# Side chains at a nanobody's interface with an ArsR regulator

A lone cysteine sits in a helix of the target, an ArsR family transcriptional regulator from Bacillota, with acidic and nonpolar residues nearby.

Target: MKDIWGALADPTRREILTMLQSRDMTAGEITDCFEISGATVSHHLKILREAGLVTAVKEKQTITYSLNTTVLQDFMKNISSFLGRKESGNEE

Starting nanobody: QLQLVESGGGLVQAGGSMRLSCAASGSISSYFMGWHRQAPGKQRELVAAIRGRGTFYDDSVKGRFTISRDNTKNTVYLQMNSLKVEDTAVYYCARSVYPGSPGDYWGQGTQVTVSS

Computed backbone of the complex, before any changes:
Amino acid sequence: MKDIWGALADPTRREILTMLQSRDMTAGEITDCFEISGATVSHHLKILREAGLVTAVKEKQTITYSLNTTVLQDFMKNISSFLGRKESGNEE
Amino acid sequence: QLQLVESGGGLVQAGGSMRLSCAASGSISSYFMGWHRQAPGKQRELVAAIRGRGTFYDDSVKGRFTISRDNTKNTVYLQMNSLKVEDTAVYYCARSVYPGSPGDYWGQGTQVTVSS
Repeated sequence: MKDIWGALADPTRREILTMLQSRDMTAGEITDCFEISGATVSHHLKILREAGLVTAVKEKQTITYSLNTTVLQDFMKNISSFLGRKESGNEE
Repeated sequence: QLQLVESGGGLVQAGGSMRLSCAASGSISSYFMGWHRQAPGKQRELVAAIRGRGTFYDDSVKGRFTISRDNTKNTVYLQMNSLKVEDTAVYYCARSVYPGSPGDYWGQGTQVTVSS
């Protein structure tokens, strides 16, 4: 079972997801944005991928990570369903 | 109270180069710093952003503009090469949480005018 809650608990992983909203990135590009090791970034990316929150596409010797918007949308839908409240959206 | 002060703007012929500087009154090392531009009658748009060594560019400037920083001077630079008339705008330095987000601190801007 994917552990989306555990994957989102870490602030570095949340920042990685936020950057991927802007564009797809390689592990090297993500590492360049932080003052942590590439091995640490790779570990975070593994956790995010195993939770299904990112997808990875290998092309030659480069791996590019993308945000998995479907998994995020499903997760947010499940949380909204659990809480039982739609936001007020009627403006007319 | 972070203060951002842009400099380096002016008039340049198309095809020319110009370097903008943004001096910050405090540390920028843990933030996305970015350059935005606004042409008359248009919305302000992100041009480039940097955090650490990571850089982000709008497609319209990729390959022509380079963002960089000097943490010891708390200064962000925008090197603009192969300038086009379409690059004419007021350029603003901003600090933000991630690339493309609204900035939480803004400079007053510096005018860049590219003549044909």

All structures and binding outcomes here are computed, and none is an experimental result. Each step is compared with the baseline, the best design so far. Replacements are always in the binder, and numbering is sequential along each chain.

## R51K, G54V, G100S

Problem: What follows from R51K and G54V in CDR2, with G100S in CDR3?

Solution: The design ranks far better and becomes the baseline. The start has no reliable pose. Now K51 forms a salt bridge with target E35, lies against target C33 and hydrogen-bonds to its backbone. V54 adds nonpolar bulk against target E29 and C33, while S100 finds no lasting partner. CDR2 plausibly anchors the complex, though no replacement is tested alone.

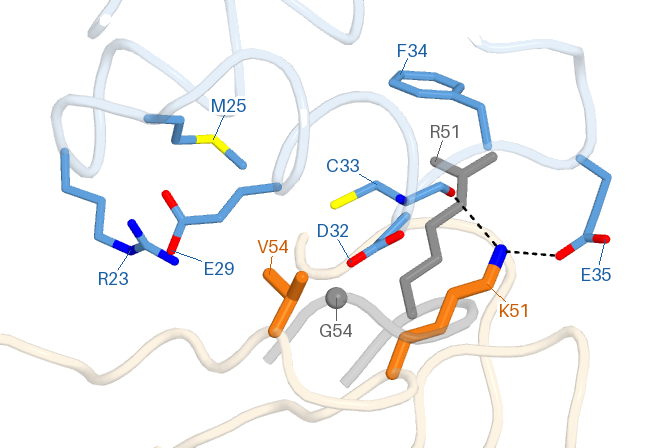
R51K and G54V near target E29, C33 and E35, with old side chains gray, new ones orange and target residues blue. Throughout, dashed lines are the polar contacts of just the one model drawn; the description keeps to bonds found in a majority of the models.

## S30G, F32M, P99Y

Problem: How do S30G and F32M in CDR1 fare alongside P99Y in CDR3?

Solution: They rank better and are carried forward. P99 only grazes the target, whereas Y99 rests on target T18 and M19 and makes a backbone hydrogen bond to E15, plausibly through the amide hydrogen that proline lacks. S100 also gains hydrogen bonds to target E15.

G30 stays peripheral, and M32 touches target C33 less than F32 does. Binder F56 trades target S22 for C33, and R53 loses its salt bridge to target D32. The CDR3 gains may outweigh these losses.

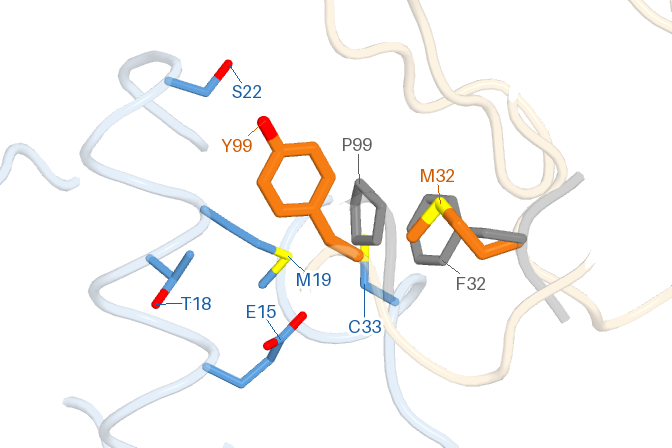
P99Y and F32M with target E15, T18, M19 and C33.

## T55W, F56L, Y98H

Problem: What happens when T55W and F56L redistribute CDR2 bulk and Y98H alters CDR3?

Solution: The variant ranks far worse and has no dependable pose. In the baseline, the T55 backbone hydrogen-bonds to target R23, F56 nestles among target M19, R23, M25 and C33, and Y98 meets target E15 and F34. Leucine may fill the F56 site poorly, but any of the three could be responsible.

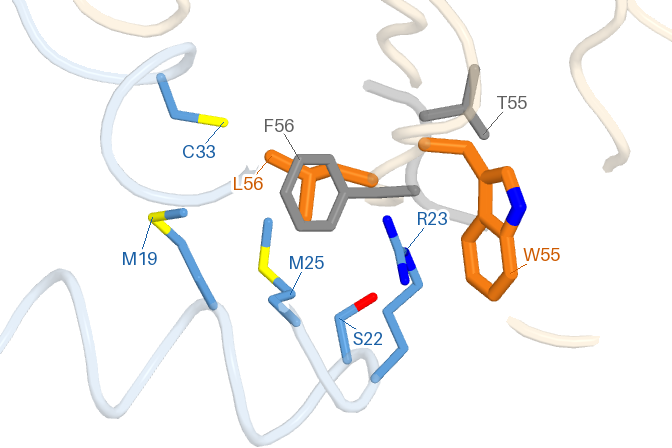
F56L and T55W beside target M19, R23 and M25.

## K51H, F56M, Y98W

Problem: How does K51H, with F56M and Y98W, compare?

Solution: A much weaker binder is expected, with no trustworthy placement. Histidine, shorter than lysine and mostly neutral, may miss target E35, while methionine lacks the flat face that F56 offers.

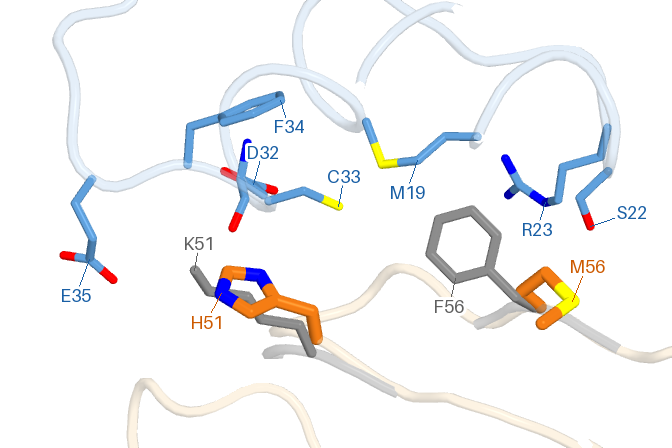
K51H and F56M laid onto the baseline pose, near target M19, C33 and E35.

## F56Y, Y99L

Problem: F56Y adds a hydroxyl and Y99L removes a ring. What results?

Solution: The pair ranks far worse, leaving the pose uncertain. A hydroxyl may be awkward beside target M19 and M25, or leucine may cover target T18 and M19 less fully than tyrosine.

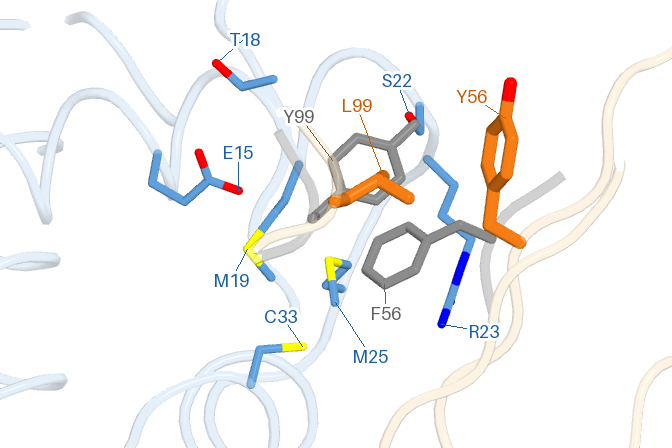
F56Y and Y99L with target T18, M19 and M25.

## K51R, T55P, Y99P

Problem: What do K51R and two prolines, T55P and Y99P, do?

Solution: Predicted binding is far weaker, and no clear pose emerges. T55 and Y99 both hydrogen-bond to the target through their backbones, which proline constrains. Arginine keeps the charge of K51, but its broader tip may fit differently.

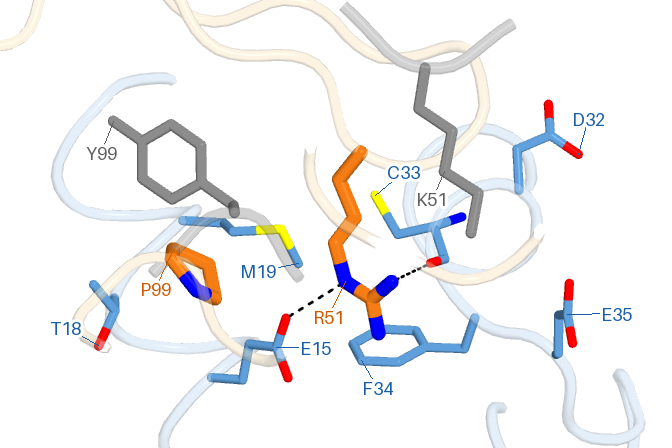
K51R and Y99P with target E15, C33 and E35.

## K51F, V54H, Y98W

Problem: How does the aromatic set K51F, V54H and Y98W rank?

Solution: It ranks far worse and cannot be placed reliably. Phenylalanine cannot reproduce the salt bridge to target E35, and histidine may crowd the spot where V54 meets target E29 and C33.

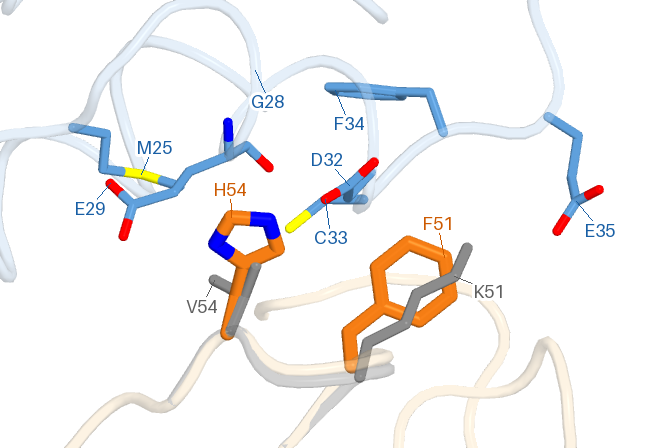
V54H and K51F overlaid on the baseline pose, by target E29, C33 and E35.

## K51V, Y99Q, S100K

Problem: K51V, Y99Q and S100K move a positive charge from CDR2 to CDR3. With what effect?

Solution: The design is expected to bind much more weakly, and its pose is unresolved. Valine offers target E35 no charge, while the CDR3 replacements may disturb the fit around target E15 and T18.

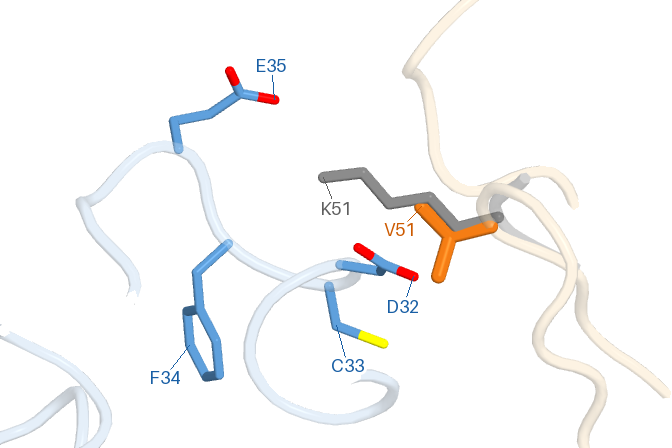
K51V placed on the baseline pose, near target C33 and E35.

## Y98G, Y99L, S100Y

Problem: What if Y98G, Y99L and S100Y reshape CDR3 alone?

Solution: This step ranks far worse. G98 loses target F34 and scarcely reaches E15. L99 keeps the backbone bond but gives up target T18, while Y100 touches T18 without either of serine's bonds to target E15. The K51 salt bridge also disappears, suggesting that the two loops depend on each other.

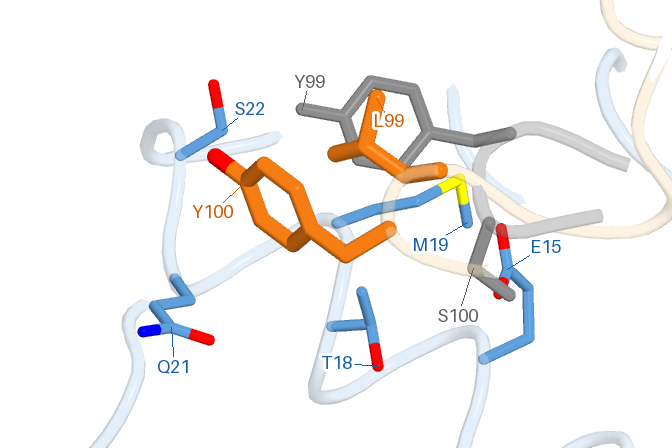
Y99L and S100Y beside target E15, T18 and M19.

## Y98F, Y99L, S100R

Problem: How do Y98F, Y99L and S100R fare at the same positions?

Solution: They also rank far worse. F98 retains target E15 but not F34, and L99 and R100 merely brush the surface. K51 loses its hydrogen bond and salt bridge. New contacts, including a hydrogen bond from binder S29 to target E35, apparently cannot compensate.

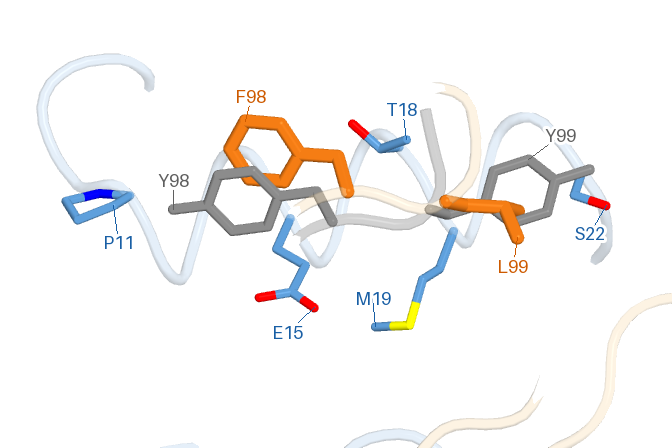
Y98F and Y99L near target E15, T18 and M19, with the old binder laid onto the new pose.

## K51Y, V54K, S100H

Problem: What follows when K51Y and V54K relocate a lysine, accompanied by S100H?

Solution: A far weaker binder is predicted, without a credible pose. Lysine at 54 might seem to suit target E29, but the combination removes the charge paired with target E35 and the serine hydroxyl bonded to target E15.

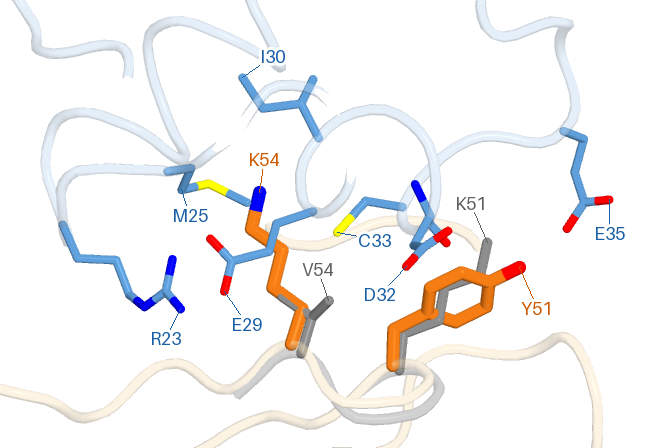
K51Y and V54K superposed on the baseline pose, by target E29, C33 and E35.

## K51R, V54G, S100G

Problem: K51R, V54G and S100G restore three starting residues. How does that rank?

Solution: It ranks far worse, with no settled pose. Y99 remains, so it appears insufficient without the contacts that K51, V54 and S100 collectively supply.

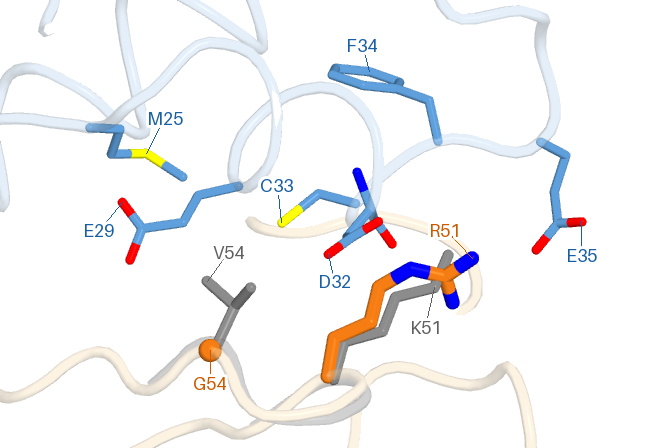
K51R and V54G laid onto the baseline pose, near target E29, C33 and E35.

## V54G, Y99P, S100G

Problem: What about the reversions V54G, Y99P and S100G?

Solution: The variant ranks far worse, and its pose shifts. G54 only skims the target, and positions 99 and 100 lose their bonds to target E15. K51 pairs with target E15 instead of E35, so simply having a salt bridge seems insufficient.

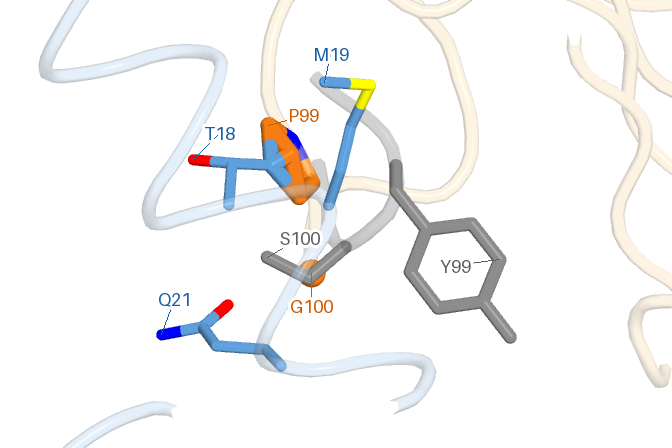
Y99P and S100G by target T18, M19 and Q21, with the old binder laid onto the new pose.

## Y98L, G103P

Problem: What is the effect of Y98L and G103P in CDR3?

Solution: The pair ranks better and becomes the baseline. L98 lies against target E15 and F34 just as Y98 does, and neither G103 nor P103 holds a target contact. The contacts do not explain the gain. Proline may stiffen the loop, but neither replacement is isolated.

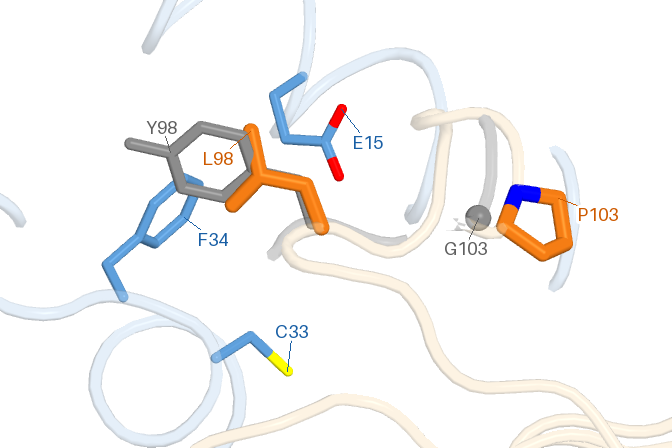
Y98L and G103P with target E15, C33 and F34.

## G30N, M32V, S100D

Problem: How do G30N, M32V and S100D compare with this baseline?

Solution: Much weaker binding is expected, and the pose becomes unreliable. G30 and M32 hardly touch the target, so one plausible cause is repulsion between D100 and target E15, serine's hydrogen-bond partner. Altered CDR1 shape could also contribute.

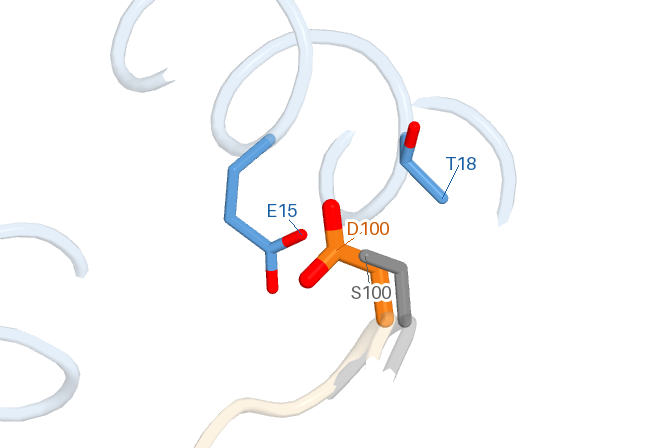
S100D overlaid on the baseline pose, beside target E15 and T18.

## V54R, L98Q, Y99H

Problem: What comes of the more polar set V54R, L98Q and Y99H?

Solution: It ranks far worse and lacks a convincing pose. Two nonpolar contact residues turn polar. Histidine may also fall short of target S22, which Y99 touches and hydrogen-bonds to in this baseline.

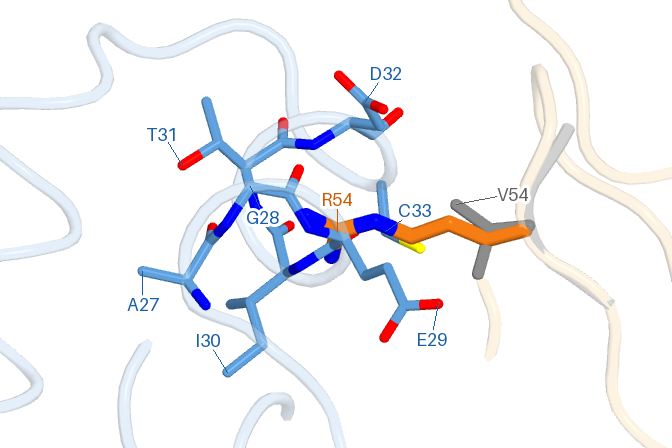
V54R placed on the baseline pose, near target E29, D32 and C33.

## Y57Q, Y99R, S100L

Problem: Where do Y57Q, Y99R and S100L leave the design?

Solution: It is predicted to be a far weaker binder, with no reliable placement. Y57 in CDR2 only grazes target S22, so losing the Y99 ring and the S100 hydroxyl seems the likelier explanation.

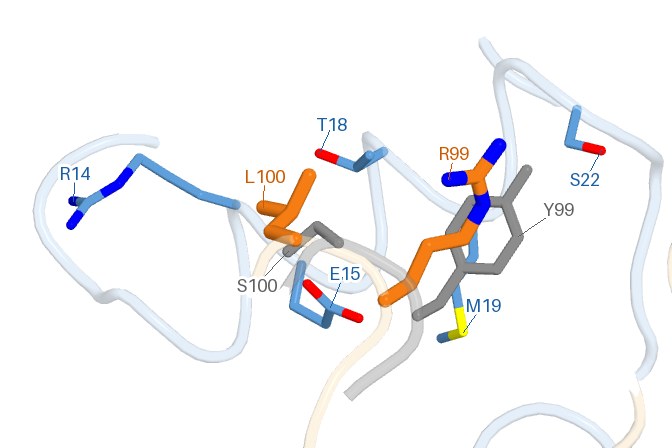
Y99R and S100L superposed on the baseline pose, by target E15, T18 and S22.

## T55G, L98K, S100V

Problem: How does the combination T55G, L98K and S100V perform?

Solution: It ranks far worse. G55 loses the backbone bond to target R23, and K98 keeps target E15 but loses F34. V100 touches target T18 without bonding to E15. K51 switches from target E35 to E15, and a regained salt bridge between binder R53 and target D32 does not rescue the design.

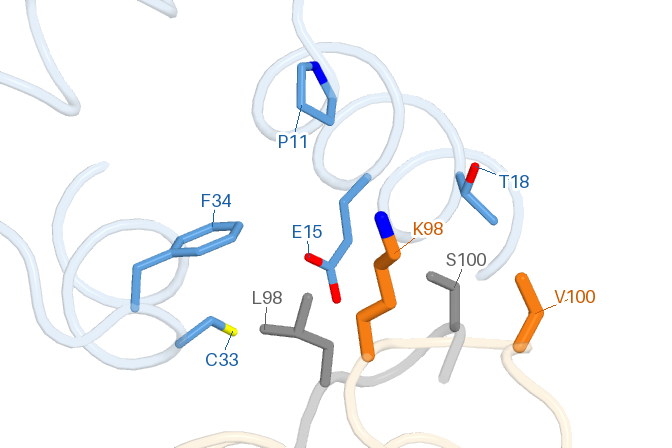
L98K and S100V with target E15, T18 and F34.

## F56W, Y57L

Problem: What happens when F56W enlarges one ring and Y57L removes its neighbor?

Solution: The pair ranks far worse, and no dependable pose remains. Tryptophan may be too large for the space among target M19, R23, M25 and C33, although Y57L could matter too.

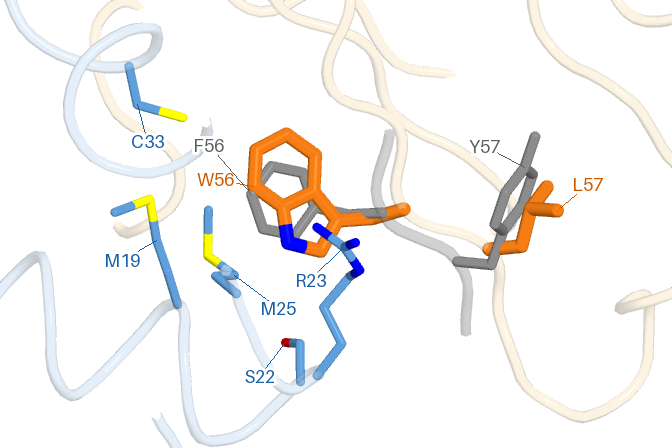
F56W and Y57L beside target M19, S22, R23 and M25.

## What this target wants

The best design overall comes from step 14 and carries S30G, F32M, R51K, G54V, Y98L, P99Y, G100S and G103P. It ranks far better than the start, with a moderately confident predicted interface.

Final nanobody: QLQLVESGGGLVQAGGSMRLSCAASGSISGYMMGWHRQAPGKQRELVAAIKGRVTFYDDSVKGRFTISRDNTKNTVYLQMNSLKVEDTAVYYCARSVLYSSPPDYWGQGTQVTVSS

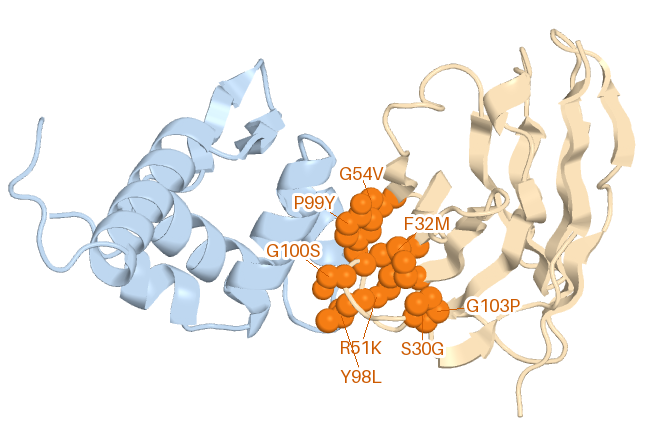
The final complex, with the target pale blue, the binder pale orange and side chains that differ from the start as orange spheres.

In CDR2, the predictions favor lysine at 51 to reach target E35 and the C33 backbone, a compact nonpolar residue at 54, and phenylalanine at 56 against target M19, R23, M25 and C33. Hydrogen bonds also join the T55 backbone to target R23 and framework K62 to the backbone of target S22.

In CDR3, they favor leucine at 98 against target E15 and F34, tested only together with proline at 103. Tyrosine at 99 covers target T18, M19 and S22, and a small serine at 100 joins the backbone in hydrogen-bonding to target E15.

They disfavor combinations that replace K51, V54, F56, Y99 or S100, even conservatively, or that put proline where the backbone bonds to the target. Extra positive charge brings no predicted benefit in the sets tried, despite the acidic surface. Because every step changes several residues, each single-position preference remains an inference.